# Design Review: A Three-Helix Minibinder on a Bacteroidota Phosphatase

The binder covers a patch built from several loops and short helical stretches of the target. Lysines crowd one side, acidic residues are scattered across the rest, and exposed tryptophans and prolines offer flat nonpolar ground between them. The target is a Ser/Thr phosphatase family protein from Bacteroidota, and the sequence shown may be only one of its domains. The binder is a 74-residue minibinder.

Every structure and outcome here was computed; no one has measured whether any of these designs binds.

Target sequence: MTKRFSTFLLCLGLGICINTHAQSQSFLILGDIHYDLLENHDMEWLQKKPDDLRQVTTEYTQFTKKNWPAFSKQLRNRVKTYKPEIKAILQLGDISEGLAGSEQKAEQMAQSVVKAVDAVAMSIPWIITKGNHDITGPGAQEAFIKYYIPMFQKQLDRTDIASANYAHQIGENLFVCFDPWEKKIDVLELLEKNLKSSNAKYKFVMLHEPVIPINERCWHVFRKDPEKRKRLLEIIARNKAIVLAAHMHLFSIVKRETQYGPIIQLMCNSVVKDLKRTTTNKVLTRFGSNLAKECPNWQPTSMEERIKWLDEETPYISYFKQQDLPGYGILTTDCSKGEIYFEYYAAMGDKPYERICISDLLK

Starting design: MSFYTKSDLEEARQQAEMLKNGKSQNLYEQLSALYEPLSDPDSPEYEAFRKYLRGGEEALEALIEVIEEAIEEA

Predicted complex (target, then binder):
């Protein structure tokens, strides 16, 4: 009588049917990490770039050296103690610093990141997406393919992961890592395929750059291709996916209305750069083009463009909260109650700075 | 076969011109802004970008020329 093996496999793939009323699960969310060691840079190359040399030597190499051990310990503690159980770490790109300066140093940098992730020694996987620092500099994209793609495969016990575009399901939760920079395929067709690959009750799009601009630099995906961005927002809204993003080094929650339903974007800051800062003097609850005025000298785009983009968004923003507060997030889903909670923790704290019911906000 | 859109190539040209003219304030952000539109490592445009990363200003002019030729073909 072997006819019930398909039920067991269906239960794993259709966990919605068997475990929906019994299971509540959590996920710890990390923004930018910028893991950096001084020995991972070609110093002869870097010395020709004095502003970048100063940044490397005074910022992330120092943050990594001083803070990574304490950060790793707190991750293990949260995973061990938090209820409902944390099932994965969701890392939103820029796990590495970049600008290694040579192909050899780029490989060494990628290997040091893989080793650092492994050394945290948790029994739960990391689900990781691509950030811009992970591929910046000579040899960095090649090193990403050679060392990070195999890390994703190992973390998830999946040999079929071949790029930074992949989907992974845990219980009733589908996580879609999205690399919008892939050029060999229609990335939006792939995103939609991944979102439709499961009947999971809760769906999340993980990417590094935001889909909704929320600060003075904007820097949202497809910002200069309005038709492609319109298609992106439609795919997210029609699939009822929640966006998890980073890059801007901010805590941010934004709700953007579309004709296909609202989109919520949750943004986590880096905690590694300042493990102790638990307060901020700045809380923004008003979205608008005034945001662009905070960085008039930003070079890759003009202030005029950023004002235009923020003005175009403003009629659709129905909730906005933002702070320059280092920290981490915890996402909790309860399939039996149909609930999603997001908590943001300041610094390495264990009391939430913010707790919001995302499922109520989506109504 | 790797093909960029005209929009990708126009953005890459703009960012390369900003680097050439010395207007960039932060190399990490500027290189990311250039990488995003030119991200296919098999493309001749990416090979020109790789040479710029290693060779400096002379290679930057060559990168701009390769991008401009690709725009004309798009």
């Amino acid at each position: 009588m072997t006819k019930r093996f398909s039920t067991f496999l269906l239960c794993l793939g259709l966990g919605i049917c068997i475990n929906t009323h019994a299971q509540s699960q959590s996920f710890l969310i990390l923004g930018d990490i910028h893991y950096d060691l001084l020995e991972n840079h070609d110093m002869e190359w870097l010395q020709k770039k004095p502003d970048d040399l100063r940044q490397v030597t005074t910022e992330y190499t120092q943050f990594t050296k001083k803070n990574w051990p304490a950060f790793s310990k707190q991750l293990r503690n949260r995973v061990k103690t938090y209820k409902p159980e944390i099932k994965a770490i969701l890392q939103l790109g820029d796990i590495s610093e970049g600008l290694a300066g040579s192909e050899q140093k780029a490989e060494q940098m990628a290997q040091s990141v893989v080793k650092a992730v492994d050394a945290v020694a948790m029994s739960i996987p990391w689900i990781i997406t691509k950030g811009n620092h992970d591929i910046t500099g000579p040899g960095a994209q090649e090193a990403f393919i050679k060392y990070y793609i195999p890390m994703f495969q190992k973390q998830l016990d999946r040999t079929d992961i071949a790029s930074a575009n992949y989907a992974h399901q845990i219980g009733e939760n589908l996580f879609v890592c999205f690399d919008p920079w892939e050029k060999k395929i229609d990335v939006l067709e792939l995103l939609e395929k991944n979102l439709k690959s499961s009947n999971a009750k809760y769906k999340f799009v993980m990417l590094h750059e935001p889909v909704i601009p929320i600060n003075e630099r904007c820097w949202h995906v497809f910002r200069k291709d309005p038709e492609k961005r319109k298609r992106l927002l439609e795919i997210i809204a029609r699939n009822k996916a929640i966006v998890l993003a980073a890059h801007m080094h901010l805590f941010s929650i934004v709700k953007r209305e579309t004709q296909y339903g609202p989109i919520i974007q949750l943004m986590c800051n880096s905690v590694v750069k300042d493990l102790k800062r638990t307060t901020t003097n700045k809380v923004l609850t008003r979205f608008g083009s005034n945001l662009a005025k905070e960085c008039p000298n930003w070079q890759p785009t003009s202030m005029e463009e950023r004002i235009k983009w923020l003005d175009e968004e403003t009629p659709y923003i129905s909730y906005f909260k933002q702070q320059d507060l280092p920290g981490y997030g915890i996402l909790t889903t309860d399939c039996s109650k149909g609930e999603i909670y997001f908590e943001y923790y300041a610094a390495m704290g264990d009391k939430p700075y913010e707790r919001i019911c995302i499922s109520d906000l989506l109504k | 076969m790797s093909f960029y859109t005209k929009s990708d190539l126009e953005e890459a040209r703009q960012q390369a011109e900003m680097l050439k003219n010395g207007k960039s304030q932060n190399l990490y952000e500027q290189l990311s802004a250039l990488y995003e539109p030119l991200s296919d490592p098999d493309s001749p445009e990416y090979e020109a970008f790789r040479k710029y990363l290693r060779g400096g200003e002379e290679a930057l002019e060559a990168l701009i020329e390769v991008i401009e030729e690709a725009i004309e073909e798009a």

In the starting model, the binder's first loop and helix 1 faced the target's K183 and K224, with D8 and E11 pairing with those lysines. Helix 2 crossed the center: Y28 lay near E97, L99 and H133, Y35 near I135 and Q141, and E36 against W181. The loop after it placed D40 and D42 beside K184. In helix 3, R50 and R54 faced the target's E142 and E103.

## 1. Positions 14, 28 and 46

The first variant combined Q14→N in helix 1, Y28→F in helix 2 and Y46→W in helix 3. It was predicted to destabilize the complex, so the starting design remained the current lead. Y28 had hydrogen-bonded to the target's E97 and the backbone of G98; F28 kept its contact with L99 and H133 but lost those side-chain bonds. N14 no longer reached K224, while W46 lay against Q141. The lost polar contacts probably mattered, though the three substitutions were not separated.

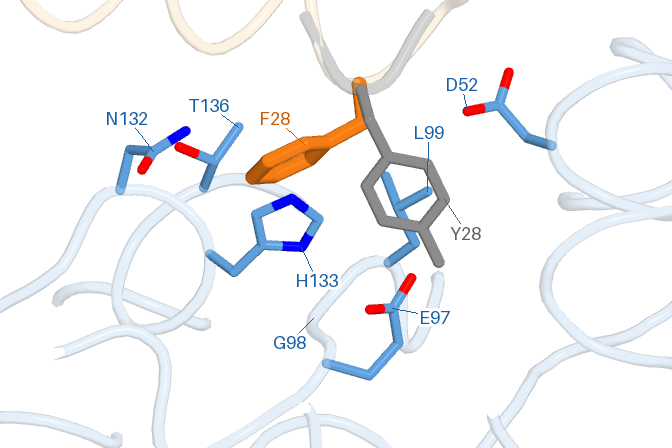
Y28→F, with the old side chain in gray, the new one in orange and target residues including E97, L99 and H133 in blue. Dashes in these pictures mark polar contacts in a single prediction; the text counts only contacts that most of the models share.

## 2. Positions 42 and 54

This variant carried D42→E in the loop after helix 2 and R54→Y in helix 3. It was predicted to destabilize the complex strongly, and the current lead stood. D42 had paired with the target's K184, and R54 with E103. The model settled on no reliable arrangement for the variant, so its new contacts cannot be read. D42→E kept the negative charge, whereas R54→Y removed a positive one facing E103, which may have contributed.

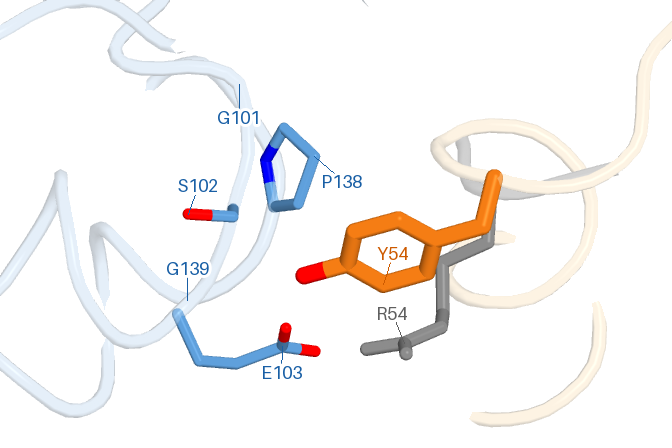
R54→Y laid onto the earlier design's pose, near the target's E103 and P138.

## 3. Positions 7 and 37

Next came S7→V in helix 1 and P37→A at the end of helix 2. Together they were predicted to stabilize the complex, and the variant became the current lead. S7 had made only marginal contact with the target's K224; V7 settled against both K224 and D225. Residue 37 stayed at the edge of K183 either way. The extra nonpolar surface at position 7 is a plausible source of the gain, but P37→A was never tested alone.

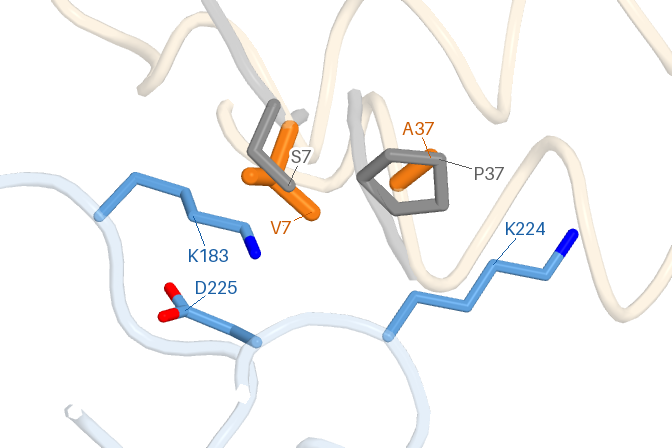
S7→V and P37→A, with the target's K183, K224 and D225.

## 4. Positions 3 and 23

F3→H in the first loop was paired with K23→E in the loop between helices 1 and 2. The predicted stability of the complex was about the same, and the current lead was kept. F3 had grazed the target's K183 and K184, and H3 grazed K183 alone. Residue 23 stayed at the fringe of Q299 despite its reversed charge. Such slight contacts probably left little to gain or lose.

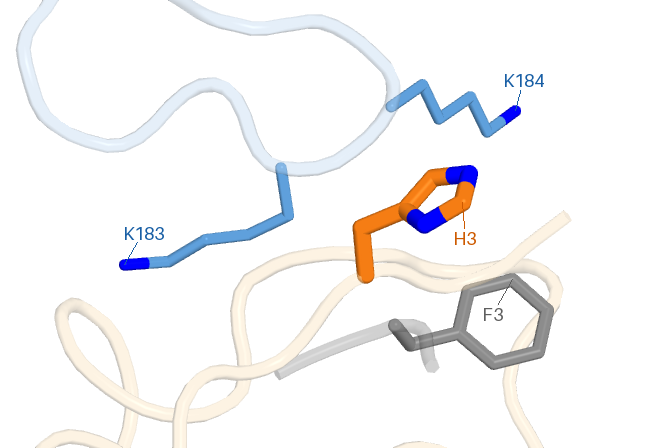
F3→H beside the target's K183 and K184.

## 5. Positions 39, 41 and 42

Three neighbors in the loop after helix 2 changed together: S39→Q, P41→L and D42→W. The variant was predicted to destabilize the complex and was not carried forward. Q39 hydrogen-bonded to the target's K130 and Q141, and L41 lay more firmly against Q141. W42 still covered K184 but could not form the salt bridge D42 had made. That lost charge pairing may have outweighed the new contacts, though no single substitution can be blamed.

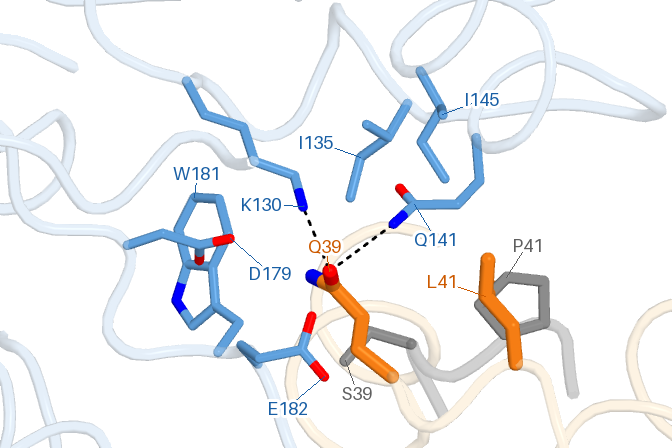
S39→Q and P41→L, with target residues including K130, Q141 and W181.

## 6. Positions 7, 31 and 36

This variant joined V7→Y in helix 1 to L31→N and E36→R in helix 2. It was predicted to destabilize the complex, leaving the current lead in place. On paper, the interface grew: Y7 reached the target's P226 as well as K224 and D225, and R36 formed a salt bridge with E209 while touching N132, W181 and W219. N31 gave up its slight contact with L99 and T136 for one with K49. These contacts do not explain the loss.

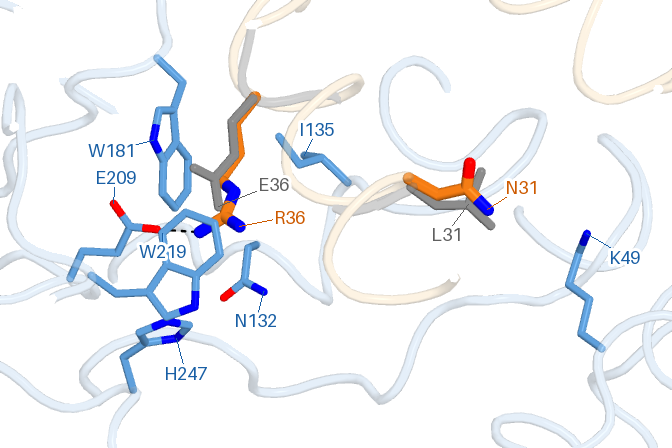
E36→R and L31→N, with target residues including K49, W181, E209 and W219.

## 7. Positions 4 and 18

Here Y4→I in the first loop accompanied M18→A in helix 1. The pair was predicted to stabilize the complex and became the current lead. I4 still lay against the target's K183, as Y4 had. A18 lost M18's contact with Q299. Elsewhere, L31 gained contact with T136, and Y35 exchanged contacts near G137 for a hydrogen bond to K130. Neither larger side chain seems to have been needed, but the contacts do not show which substitution helped.

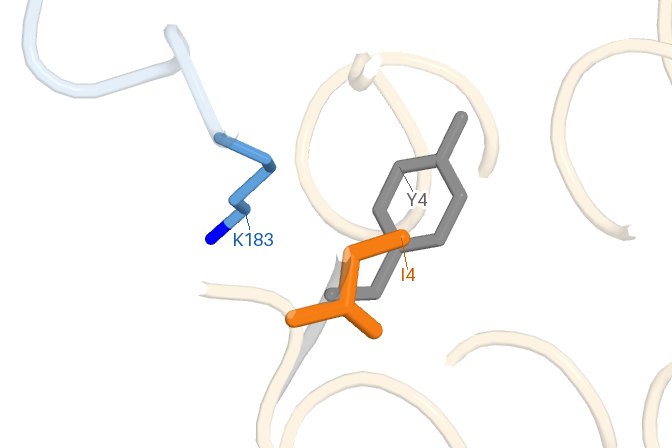
Y4→I against the target's K183.

## 8. Positions 4 and 29

The next variant carried I4→L in the first loop and E29→D in helix 2. It was predicted to destabilize the complex, and the current lead held. L4 kept the contact with the target's K183. D29 kept the salt bridge with R217 and the contacts with W219 and W298, even adding a hydrogen bond to W298. Y35 lost its contact with W181. Both changes were small and conserved the local chemistry, so the listed contacts give no clear reason for the result.

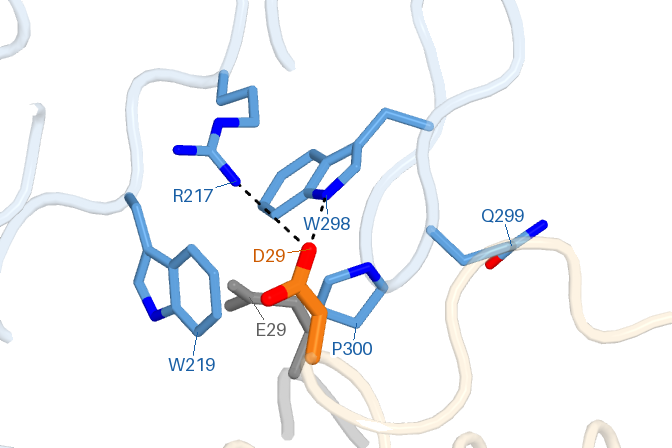
E29→D, with target residues including R217, W219 and W298.

## 9. Positions 11 and 36

E11→L in helix 1 was combined with E36→F in helix 2. The variant was predicted to destabilize the complex and was set aside. L11 still touched the target's K224 but lost E11's salt bridge with it. F36 lay against W181 and E209, giving up a salt bridge with R223. Replacing two acidic residues that faced basic partners probably cost more than the added nonpolar surface returned, although the two losses cannot be weighed separately.

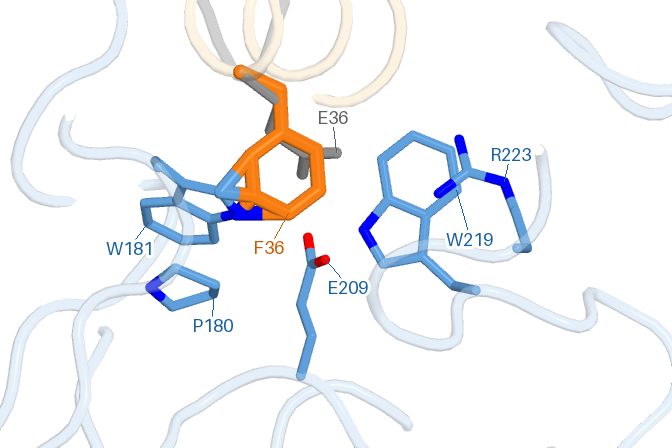
E36→F, with target residues including W181, E209 and R223.

## 10. Positions 28 and 32

Two helix 2 substitutions came together: Y28→H and S32→Y. They were predicted to destabilize the complex, and the current lead remained. H28 hydrogen-bonded to the target's E97, H133 and T136. Y32 spread across N132, I135, T136, W181 and W219 and hydrogen-bonded to E209. Meanwhile, the binder's F3 and I4 lost their contacts with K183. The larger residue at 32 may have disturbed the fit there, but that remains a guess.

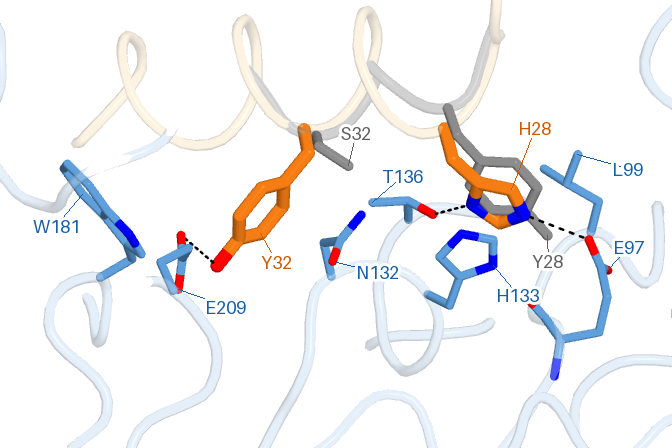
Y28→H and S32→Y, with target residues including E97, H133, W181 and E209.

## 11. Positions 30 and 33

This variant brought Q30→T and A33→L, both in helix 2. It was predicted to stabilize the complex and became the current lead. A33 had only brushed the target's W219 and P300, while L33 settled firmly against both. T30 lost Q30's marginal contact with Q299 and P300. Y28's hydrogen bond to E97 also disappeared. A larger nonpolar side chain beside a tryptophan and a proline is a sensible reason for the gain, with Q30→T an untested partner.

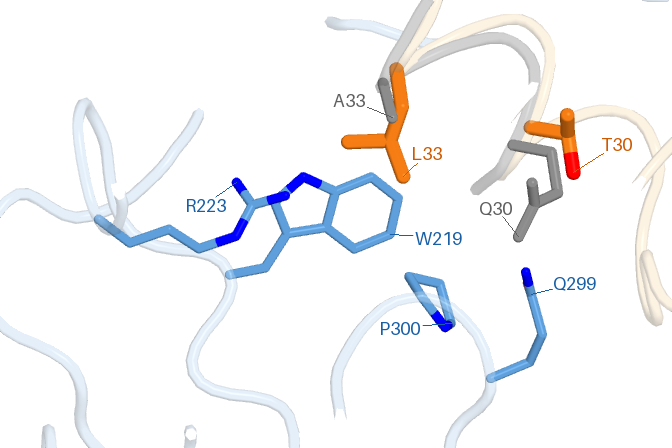
A33→L and Q30→T, with target residues including W219, Q299 and P300.

## 12. Positions 35, 36 and 41

Y35→F and E36→Q in helix 2 were joined by P41→L in the following loop. The trio was predicted to stabilize the complex, giving a new current lead. F35 lost Y35's hydrogen bond to the target's K130 and lay against T136, G137 and Q141. Q36 hydrogen-bonded to W181 without placing a negative charge near E209. L41 moved from K184 to Q141 and E142. Relief of the repulsion near E209 may have helped, but credit belongs to the group.

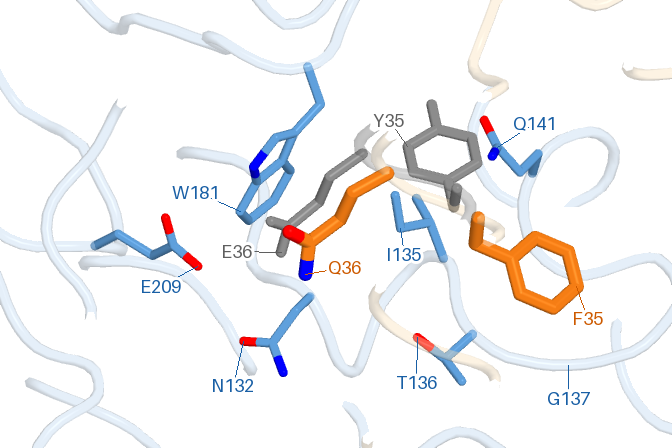
Y35→F and E36→Q, with target residues including G137, Q141, W181 and E209.

## 13. Positions 37 and 54

A37→P at the end of helix 2 was tried with R54→Y in helix 3. The pair was predicted to destabilize the complex by a large margin, so the current lead stayed. The whole pose shifted: E11 traded the target's K224 for R223, and Y28 lost its hydrogen bond to H133. P37 touched I135. Y54 hydrogen-bonded to E103 and lay against P138, but it could not replace R54's salt bridge, a likely part of the cost.

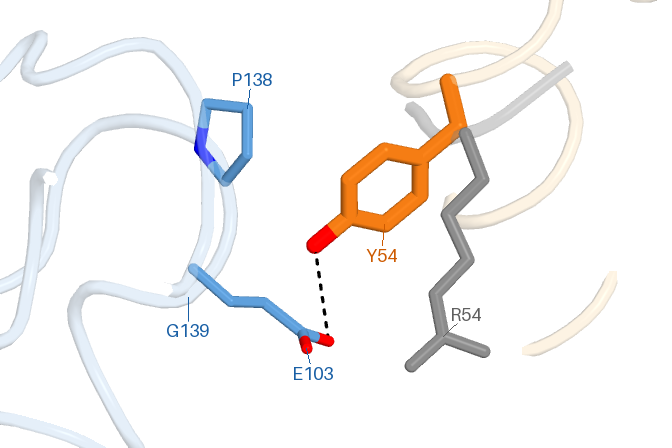
R54→Y beside the target's E103, P138 and G139.

## 14. Positions 3 and 27

F3→Q in the first loop came with L27→F at the start of helix 2. The complex was predicted to be about as stable as before, and the current lead was retained. Q3 kept the backbone hydrogen bond with the target's K183 and most of F3's surroundings, losing only K184. F27 still covered K49 and added W45. Because the backbone pairing at position 3 survived, the side chain there may matter less.

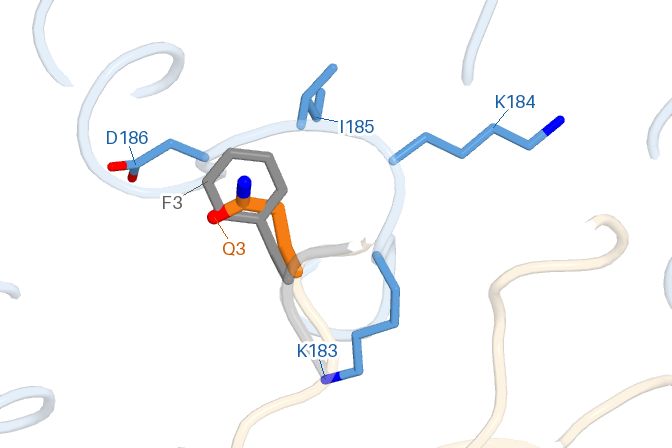
F3→Q, with the target's K183, K184, I185 and D186.

## 15. Positions 28, 41 and 50

This variant placed Y28→K in helix 2, L41→K in the next loop and R50→F in helix 3. It was predicted to destabilize the complex severely, and the current lead was unchanged. Y28 had hydrogen-bonded to the target's H133, L41 had covered Q141 and E142, and R50 had paired with E142. No dependable pose emerged for the variant. Losing R50's charge opposite E142 may have hurt, but the three effects cannot be divided.

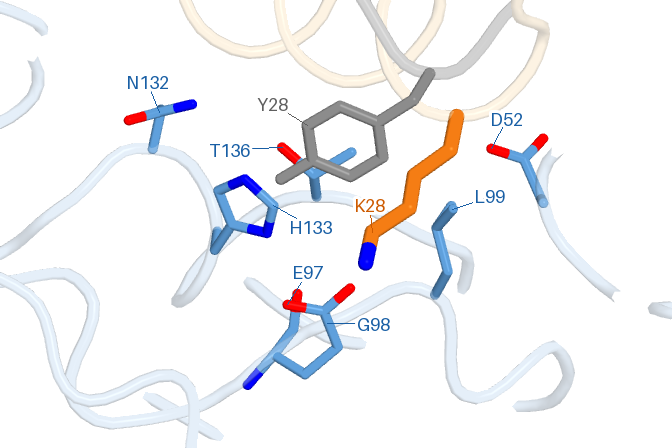
Y28→K laid onto the earlier design's pose, with target residues including E97, L99 and H133.

## 16. Positions 2 and 41

S2→Q at the binder's start was paired with L41→E in the loop after helix 2. The variant was predicted to destabilize the complex greatly and went no further. Residue 2 grazed the target's K183 before and after. E41, however, lost L41's contact with Q141 and E142, and Y28 lost its hydrogen bond to H133. A negative side chain close to E142 was probably unwelcome, making L41→E the likelier culprit.

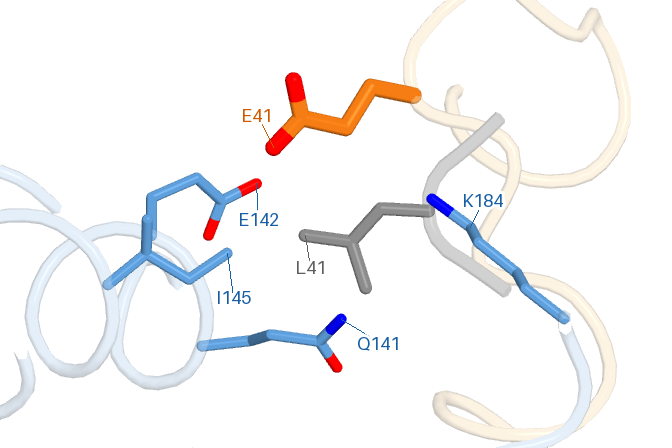
L41→E, with target residues including Q141, E142 and K184.

## 17. Positions 33 and 36

The last variant reversed two earlier helix 2 substitutions, with L33→A and Q36→E. It was predicted to destabilize the complex, and the current lead stood. A33 kept contact with the target's W219 but lost P300. E36 regained a salt bridge with R223, yet lost Q36's hydrogen bond to W181 and again put a negative charge near E209. The smaller nonpolar contact and renewed repulsion both fit the result, but their shares are unknown.

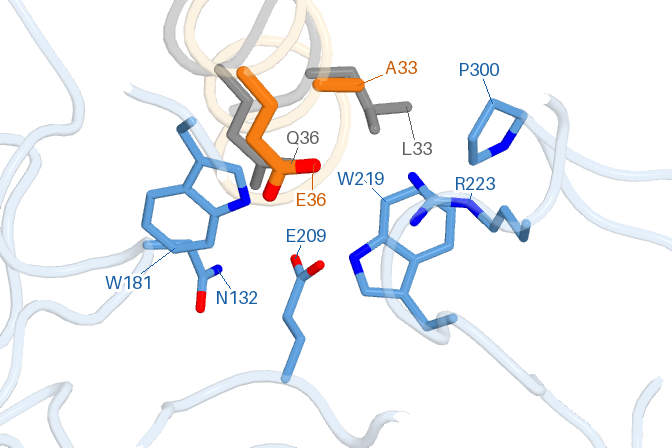
Q36→E and L33→A, with target residues including W181, E209, W219 and P300.

## The overall best design

The best design was the lead set by variant 12. It was predicted to form a far more stable complex than the starting design, and its modelled interface was confident. It carries Y4→I, S7→V, M18→A, Q30→T, A33→L, Y35→F, E36→Q, P37→A and P41→L.

Final design: MSFITKVDLEEARQQAEALKNGKSQNLYETLSLLFQALSDLDSPEYEAFRKYLRGGEEALEALIEVIEEAIEEA

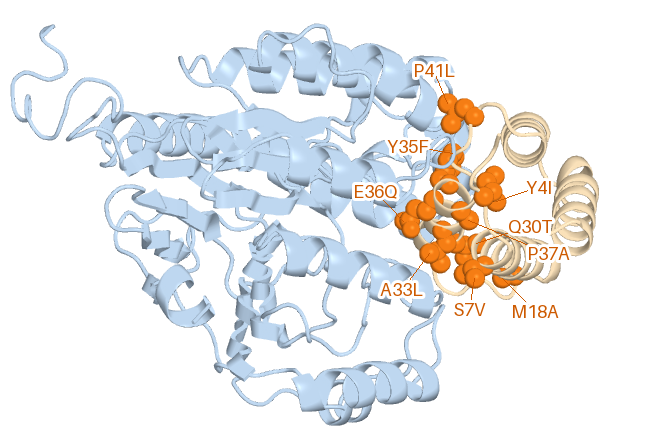
The whole final complex, with the target in pale blue, the binder in pale orange and the side chains that differ from the start as orange spheres.

## What this target wants from a binder

The predictions favor acidic side chains facing the target's lysines: D8 toward K183, E11 toward K224, and D40 and D42 toward K184. Losing the charge at 11 or 42 coincided with weaker predicted complexes, though always alongside other substitutions. On the opposite side, they favor arginine at 50 and 54, facing E142 and E103. Both variants with R54→Y fared far worse, each with a companion change.

Between these charged edges, the predictions favor modest nonpolar side chains: isoleucine at 4, valine at 7, and leucine at 33 against W219 and P300. At 41, leucine suits the ground beside Q141 and E142; the variants with a charged residue there did much worse, while P41→L appeared in both a weaker and a stronger combination. Tyrosine is the safest choice at 28, since phenylalanine, histidine and lysine all came in weaker variants. Glutamine is favored at 36, near both W181 and E209, over glutamate, arginine or phenylalanine, again with partners present.

Position 3 appears tolerant, as does 27. The main things to avoid are removing charges that face an opposite charge, placing acids near E142 or E209, and assuming that more contacts mean a better design: several variants gained contacts and were still predicted to bind less well.